# Shaping a minibinder for a Crp/Fnr family regulator

The target is a Crp/Fnr family transcriptional regulator from a Rhodocyclaceae bacterium.

Target sequence: MLFFDFFRDDPDLVYLAVDQQLLERDDDNAFMYVLLDGHMALCHGDGHVESLGPGDFFGEEALLAPGPSLVAATAQSTCTLARISHERFLFLVRSSPGFAIDVLRVMSRRLRSRPIGAEHDARGGTR

Starting binder: MNKEFELTEEEVLKLKKEAIELAEEVGLPELVEIIEDAYEEWKENGDGKIAIALLMIAKMILDAERKRKN

Structure prediction before any mutation:
Amino acid sequence: MLFFDFFRDDPDLVYLAVDQQLLERDDDNAFMYVLLDGHMALCHGDGHVESLGPGDFFGEEALLAPGPSLVAATAQSTCTLARISHERFLFLVRSSPGFAIDVLRVMSRRLRSRPIGAEHDARGGTR
Amino acid sequence: MNKEFELTEEEVLKLKKEAIELAEEVGLPELVEIIEDAYEEWKENGDGKIAIALLMIAKMILDAERKRKN
Repeated sequence: MLFFDFFRDDPDLVYLAVDQQLLERDDDNAFMYVLLDGHMALCHGDGHVESLGPGDFFGEEALLAPGPSLVAATAQSTCTLARISHERFLFLVRSSPGFAIDVLRVMSRRLRSRPIGAEHDARGGTR
Repeated sequence: MNKEFELTEEEVLKLKKEAIELAEEVGLPELVEIIEDAYEEWKENGDGKIAIALLMIAKMILDAERKRKN
């Protein structure tokens, strides 16, 4: 979680109270958010709920272009987040390649952890 | 129409190939598997916005790394 220390001096911090909703699905969003402290729930369009802890992030699709949020994001505790604009992300990529690679690793892990059909579901009868 | 994430299959394949070439060129072959997995996820699930975002972000990162090494 290299970017914890980097974001501690970040001037663009967001603070949430328990149960506060940061994003609704389809809200216009221009930022990626990195969870620095606390826990959040992401509700995806298919109804899947993902739990996030420190070091996790969401909204990364907005780094390419502002647009509708793919998730609803709600605080499950008090939270501190770094809010990262497109310009800030490009700066971080240029100055810290390790940060950018870590973002890719997390995105890849998230893609693999959401199979529509379970790879190891050999039971067949639990439907 | 804002179609930044609505790419044709040909465009997504091109994005994957370019990202893989860059990863090999800059000496980050560990990213090749990540790029391949994202492309396969896009093909299989039909909800490919996150997979396309990964591919585009990977290319952006690799372009920046290539420029630093040149």

Every structure and binding outcome here is predicted from a modeled interface, not measured.

## The helical face and its edges

Problem 1: Do I50T, A58E and I61M together improve binding, or are they a liability?

Solution: They are a predicted liability. In the starting design, our first incumbent, these helix 3 positions meet hydrophobic target residues: I50 touches L70 and L111, A58 touches L104, and I61 touches V93, A100 and L104. The variant has no reliable pose. Burying glutamate may be costly, but no mutation is tested alone.

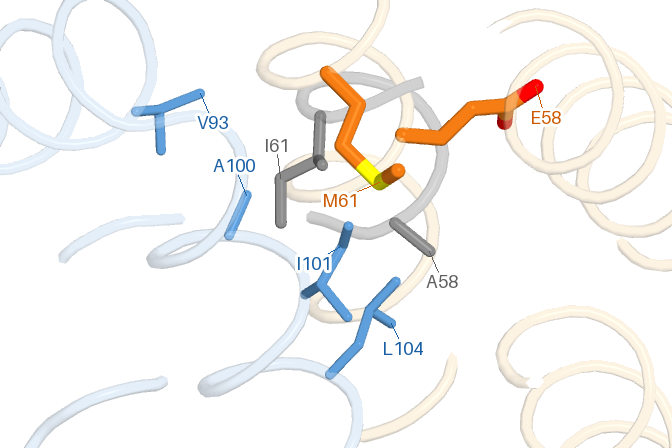
I61M and A58E near target V93, A100 and L104, with old side chains gray, new ones orange and target residues blue. In every panel, a dashed line is a polar contact in that particular model; the discussion ignores those that don't recur across predictions.

Problem 2: Does L31Q enhance binding?

Solution: No, it reduces predicted binding. L31, in helix 2, rests on target L104, and with glutamine the binder finds no dependable placement. A polar amide probably suits that greasy neighbor poorly.

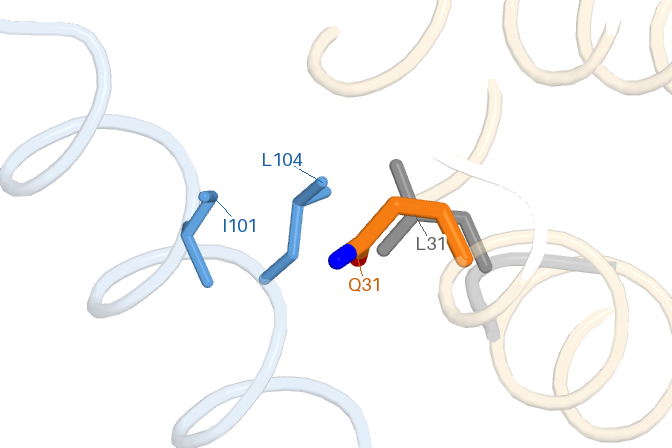
L31Q beside target I101 and L104.

Problem 3: Would E65R hurt the binder's grip?

Solution: Yes, it is expected to weaken it. E65, late in helix 3, only grazes target P97. The charge reversal leaves the pose uncertain, which so faint a contact does not explain.

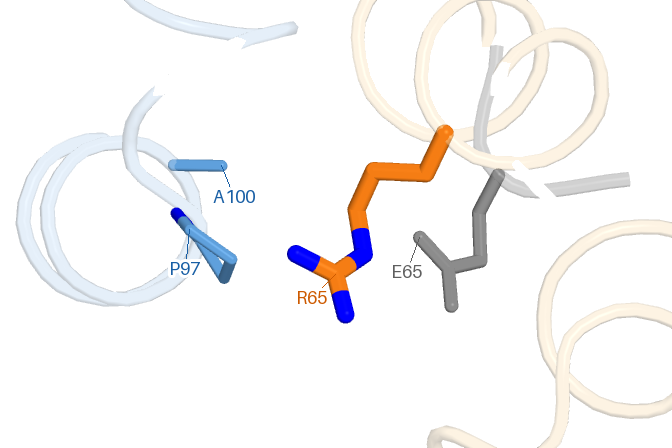
E65R near target P97 and A100.

Problem 4: Is the L31F, I34V, L54K variant a poorer binder than the incumbent?

Solution: Yes, it is predicted to be poorer. Helix 2's L31 and I34 cover target L104, R105 and S108, while helix 3's L54 meets target L104, M107 and S108. No convincing complex emerges. A buried lysine is one plausible cause among the three.

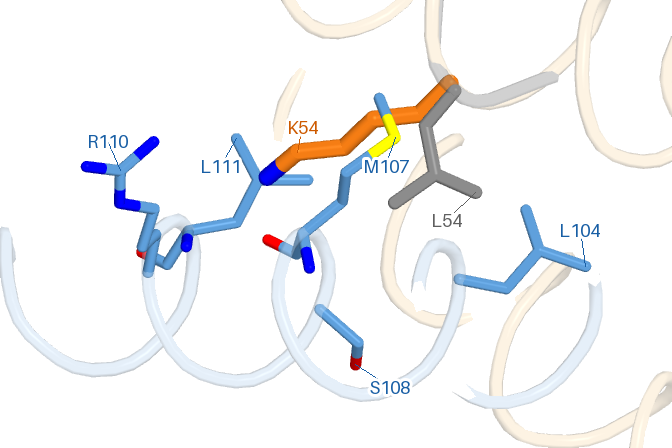
L54K, laid onto the earlier pose, near target L104, M107, S108 and L111.

Problem 5: Does N45F improve binding, or is it a liability?

Solution: Neither; it is neutral in the model and is left behind. This helix 2 position trades a glancing touch on target I116 for one on target E119, apparently giving the ring little to bury against.

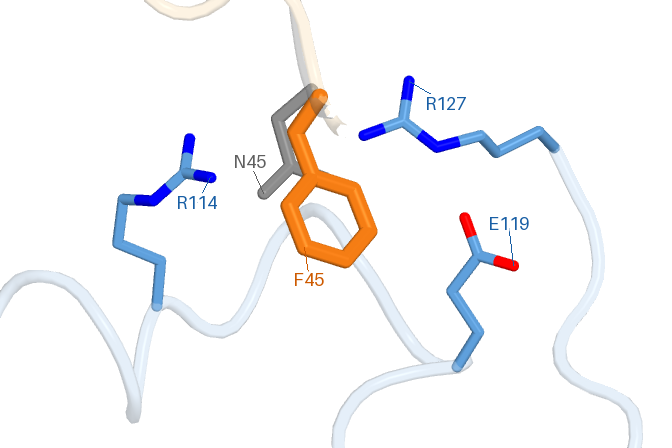
N45F near target R114, E119 and R127, with the old binder laid onto the new pose.

Problem 6: Does L54I enhance binding?

Solution: Yes, predicted binding rises sharply, and this becomes the incumbent. Isoleucine keeps target L104 and M107 and exchanges S108 for L111. Binder I34 and I57 also reach target L104, although binder L31 lets go of it. Branching closer to the backbone seems to fit this hydrophobic patch better.

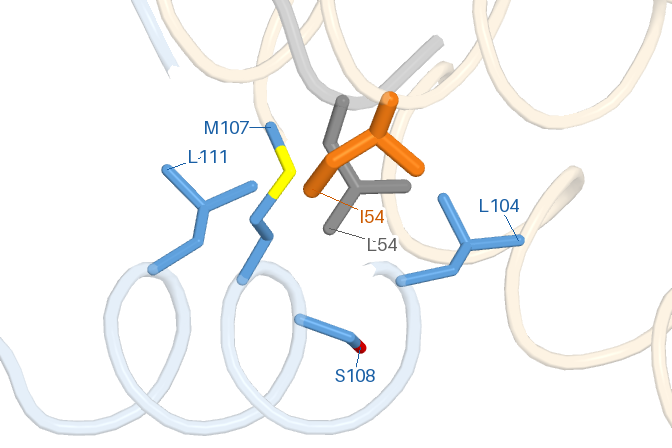
L54I among target L104, M107, S108 and L111.

## Helix 3 and the periphery

Problem 7: Would E65F hurt the grip?

Solution: Yes, the model weakens it greatly. The glutamate's light brush with target P97 gives way to an unresolved pose, so contacts offer no explanation.

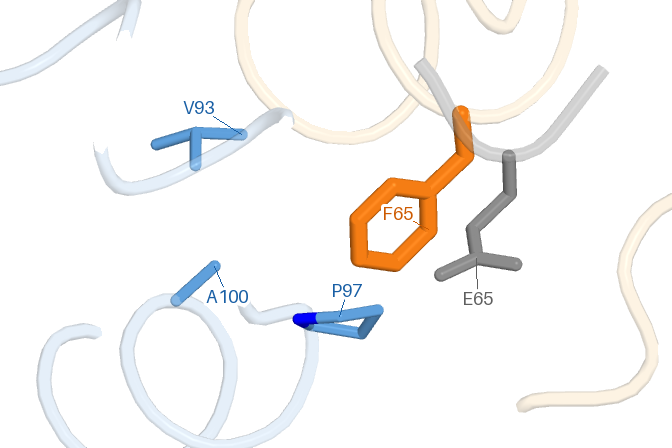
E65F near target V93, P97 and A100.

Problem 8: Is the A38L, I57R, A58I variant a poorer binder?

Solution: Yes, far poorer by prediction, with no trustworthy pose. Helix 3's I57 sits against target F89, L104 and M107, an unwelcoming place for a charge. A38 in helix 2 and A58 skim target L111 and L104 respectively, so enlarging them might also cause crowding.

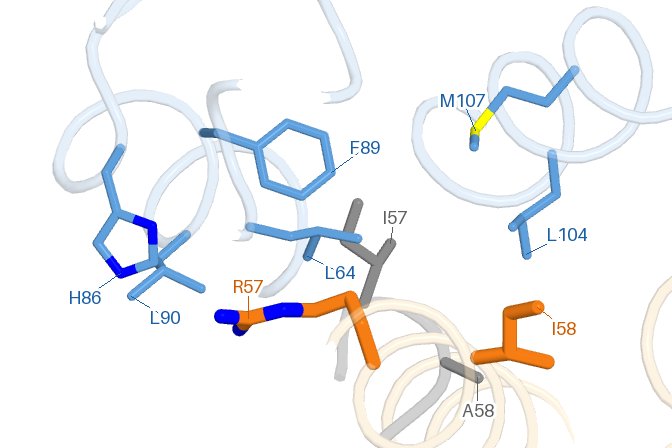
I57R and A58I near target F89, L104 and M107.

Problem 9: Do F5L, N45G and E65F improve binding, or are they a liability?

Solution: They are a large predicted liability. The pose shifts, and F65 settles on target V93 and P97. Binder position 5, in the opening loop, loosens its hold on target L64, while position 45 has no lasting contact before or after. The ring's new packing evidently does not rescue this combination.

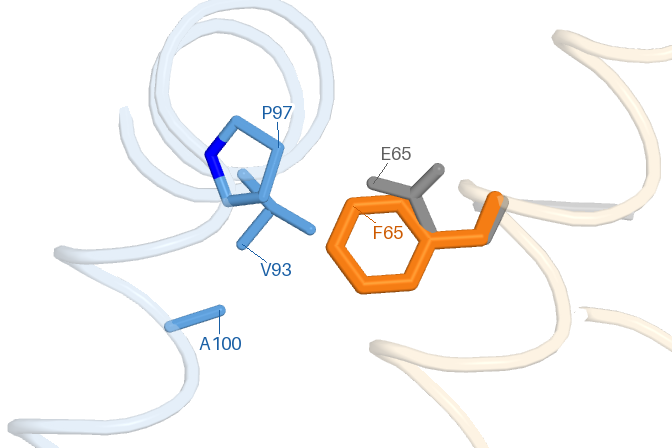
E65F near target V93, P97 and A100, with the old binder laid onto the new pose.

Problem 10: Does K3N enhance binding?

Solution: No, predicted binding is essentially unaltered, and the incumbent stays. Neither residue at this loop position keeps a contact with the target.

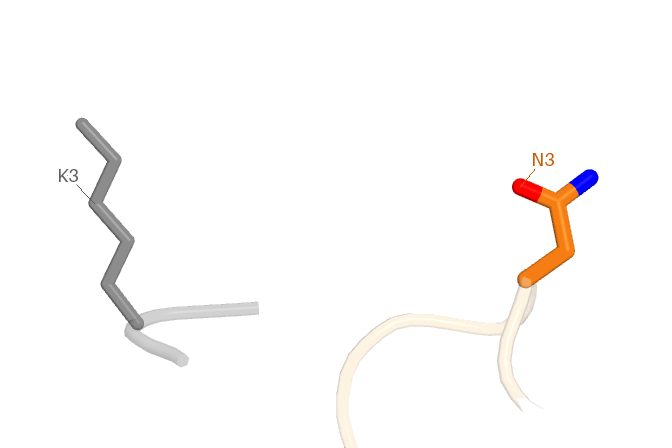
K3N, with the old binder laid onto the new pose and no target residue close enough to draw.

Problem 11: Would E30K hurt the grip?

Solution: Yes, a severe weakening is predicted. E30, in helix 2, lies just within reach of target R105, and the lysine variant has no credible pose. Replacing an attractive charge with a repulsive one is the likely cause.

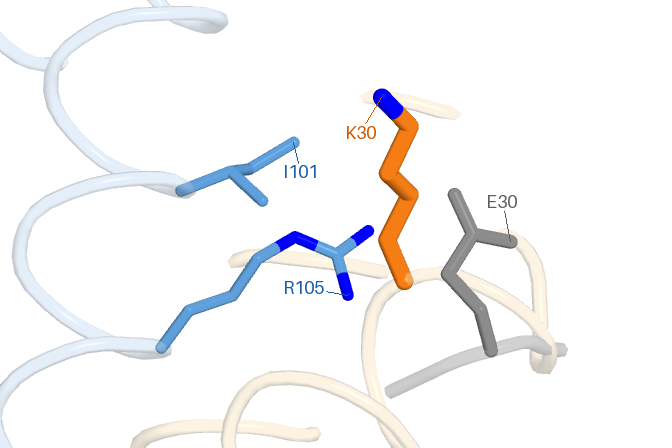
E30K, laid onto the earlier pose, near target I101 and R105.

Problem 12: Is the A53L, M60L, A64T variant a poorer binder?

Solution: No, it is predicted to be better and becomes the incumbent. Each of these helix 3 positions broadens its contact. L53 extends from target L64 to E60, E61 and M107; binder L60 adds target F89 to L90; and T64 adds target V93 to R94. Fuller packing probably helps, though the credit cannot be divided.

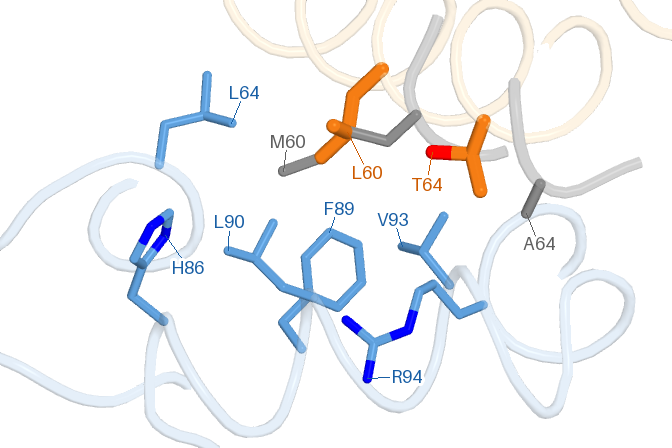
M60L and A64T near target F89, L90, V93 and R94.

## Both ends of helix 3

Problem 13: Do E41K, G46Y and D47R improve binding, or are they a liability?

Solution: They are a computed liability. Helix 2's position 41 stays on target L111, and the loop's Y46 goes from no steady contact to skimming target L111, R114 and P115. R47 packs on target L111 and hydrogen-bonds to the target R110 backbone, but puts positive charge near R114, which aspartate had grazed. Repulsion from this arginine-rich stretch may outweigh the gains.

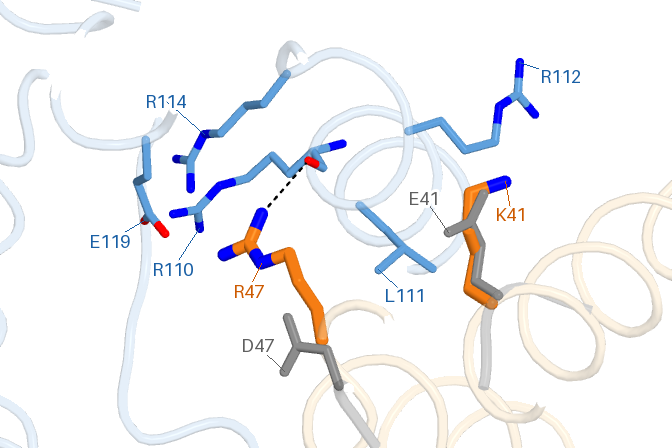
D47R and E41K near target R110, L111, R112 and R114, with the old binder laid onto the new pose.

Problem 14: Does the L53P, I61T, R68N variant enhance binding?

Solution: No, it reduces modeled binding. Proline, which can distort a helix, keeps only target E61. T61 retains target A100 but loses V93, I101 and L104. N68 gives up packing and a backbone hydrogen bond at target R94, merely brushing P97. Any of these losses could matter.

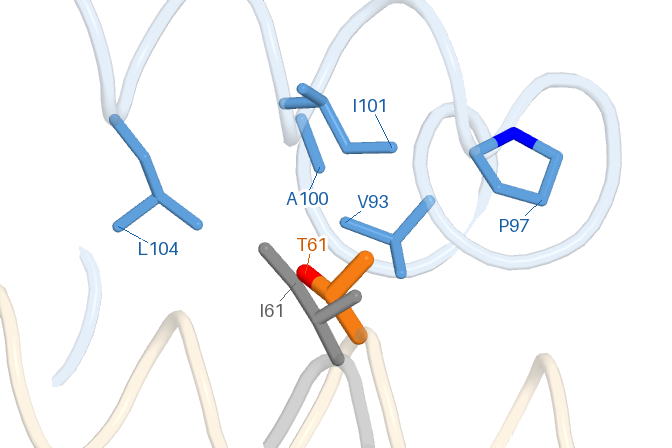
I61T near target V93, A100, I101 and L104.

Problem 15: Would L28E, D47R, I50Y and E65F hurt the grip?

Solution: No, they are expected to improve it, and all four enter the incumbent. Where I50 touched target L111, Y50 also covers E60, M107 and R110 and hydrogen-bonds to E60. F65 spreads over target V93, P97 and I101. The loop's E28 loosens from target I101, R47 makes no steady contact, and binder E30 gains a salt bridge to target R105.

The aromatic rings plausibly contribute, but neither is isolated here. E65F lost heavily alone in step 7, so its effect may depend on its surroundings.

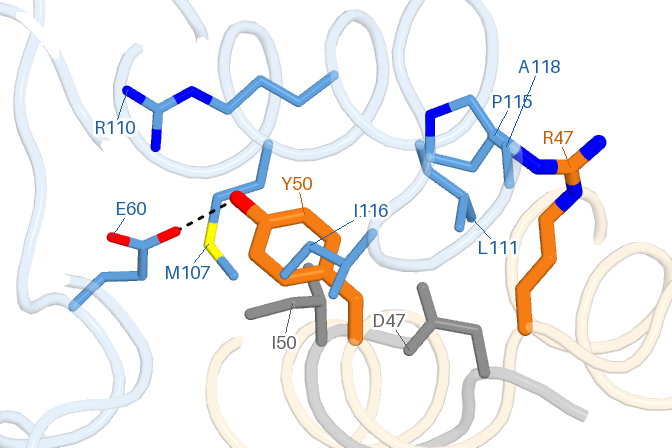
I50Y and D47R near target E60, M107, R110 and L111.

Problem 16: Is the R68M variant a poorer binder?

Solution: No, it is predicted to be equivalent, and R68 stays. Both side chains lie against target R94 at the end of helix 3, suggesting that a long chain matters more here than its charge.

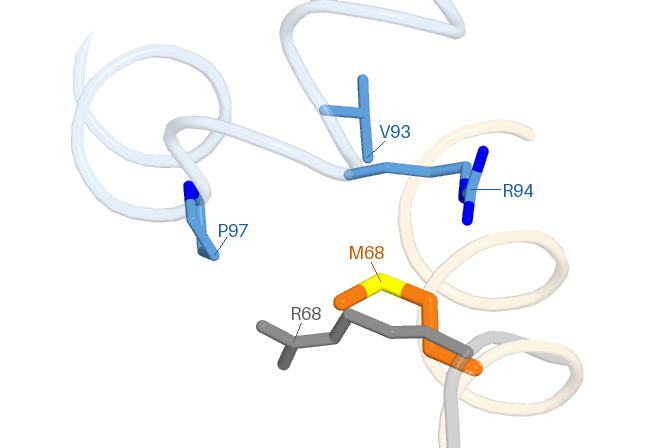
R68M near target V93, R94 and P97.

Problem 17: Do E41N, R47Y and A51L improve binding, or are they a liability?

Solution: They are a major predicted liability. Positions 41 and 51 keep target L111, N41 adds R112, and the previously free position 47 now packs on target L111 and R114, hydrogen-bonding to the latter. Elsewhere, binder E30 loses packing on target R105, and binder L31 leaves target L104. Added bulk around L111 may displace helix 2, though that is uncertain.

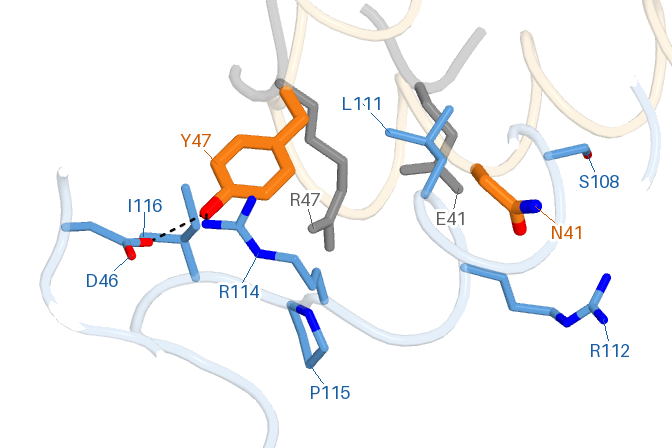
R47Y and E41N near target L111, R112 and R114.

## What this target wants

The best design comes from step 15 and is predicted to bind far better than the start. It carries L28E, D47R, I50Y, A53L, L54I, M60L, A64T and E65F.

Final binder: MNKEFELTEEEVLKLKKEAIELAEEVGEPELVEIIEDAYEEWKENGRGKYAILILMIAKLILDTFRKRKN

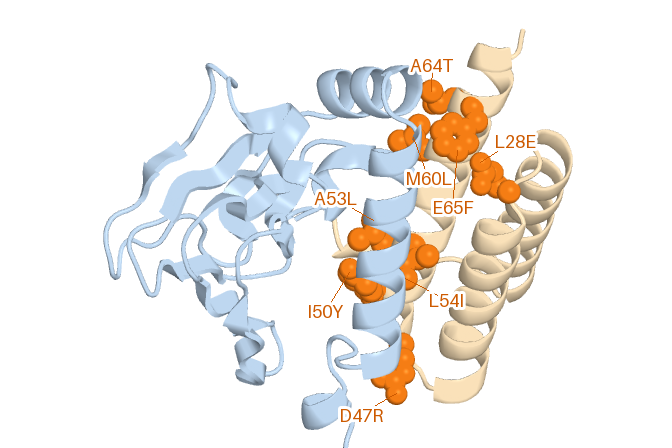
The final complex, with the target pale blue, the binder pale orange and side chains that differ from the start as orange spheres.

The predictions favor a hydrophobic helix 3 face. Binder I54, the one improvement isolated by a single mutation, sits on target M107 and L111. Aliphatic side chains at binder positions 53, 57, 60 and 61 cover target L64, F89, L90, V93 and L104, supported by L31 and I34 from helix 2.

Around that core, the models favor an acid at binder position 30 facing target R105. Tyrosine at 50, threonine at 64 and phenylalanine at 65 belong to successful combinations, with the phenylalanine apparently sensitive to context. Binder positions 3, 45 and 68 tolerate the single mutations tried.

The predictions argue against polar or charged replacements at binder positions 31, 54, 57, 58 and 61, though most were tested in groups, and against lysine at 30. Extra contacts around target L111 and R114 do not by themselves make a better predicted binder.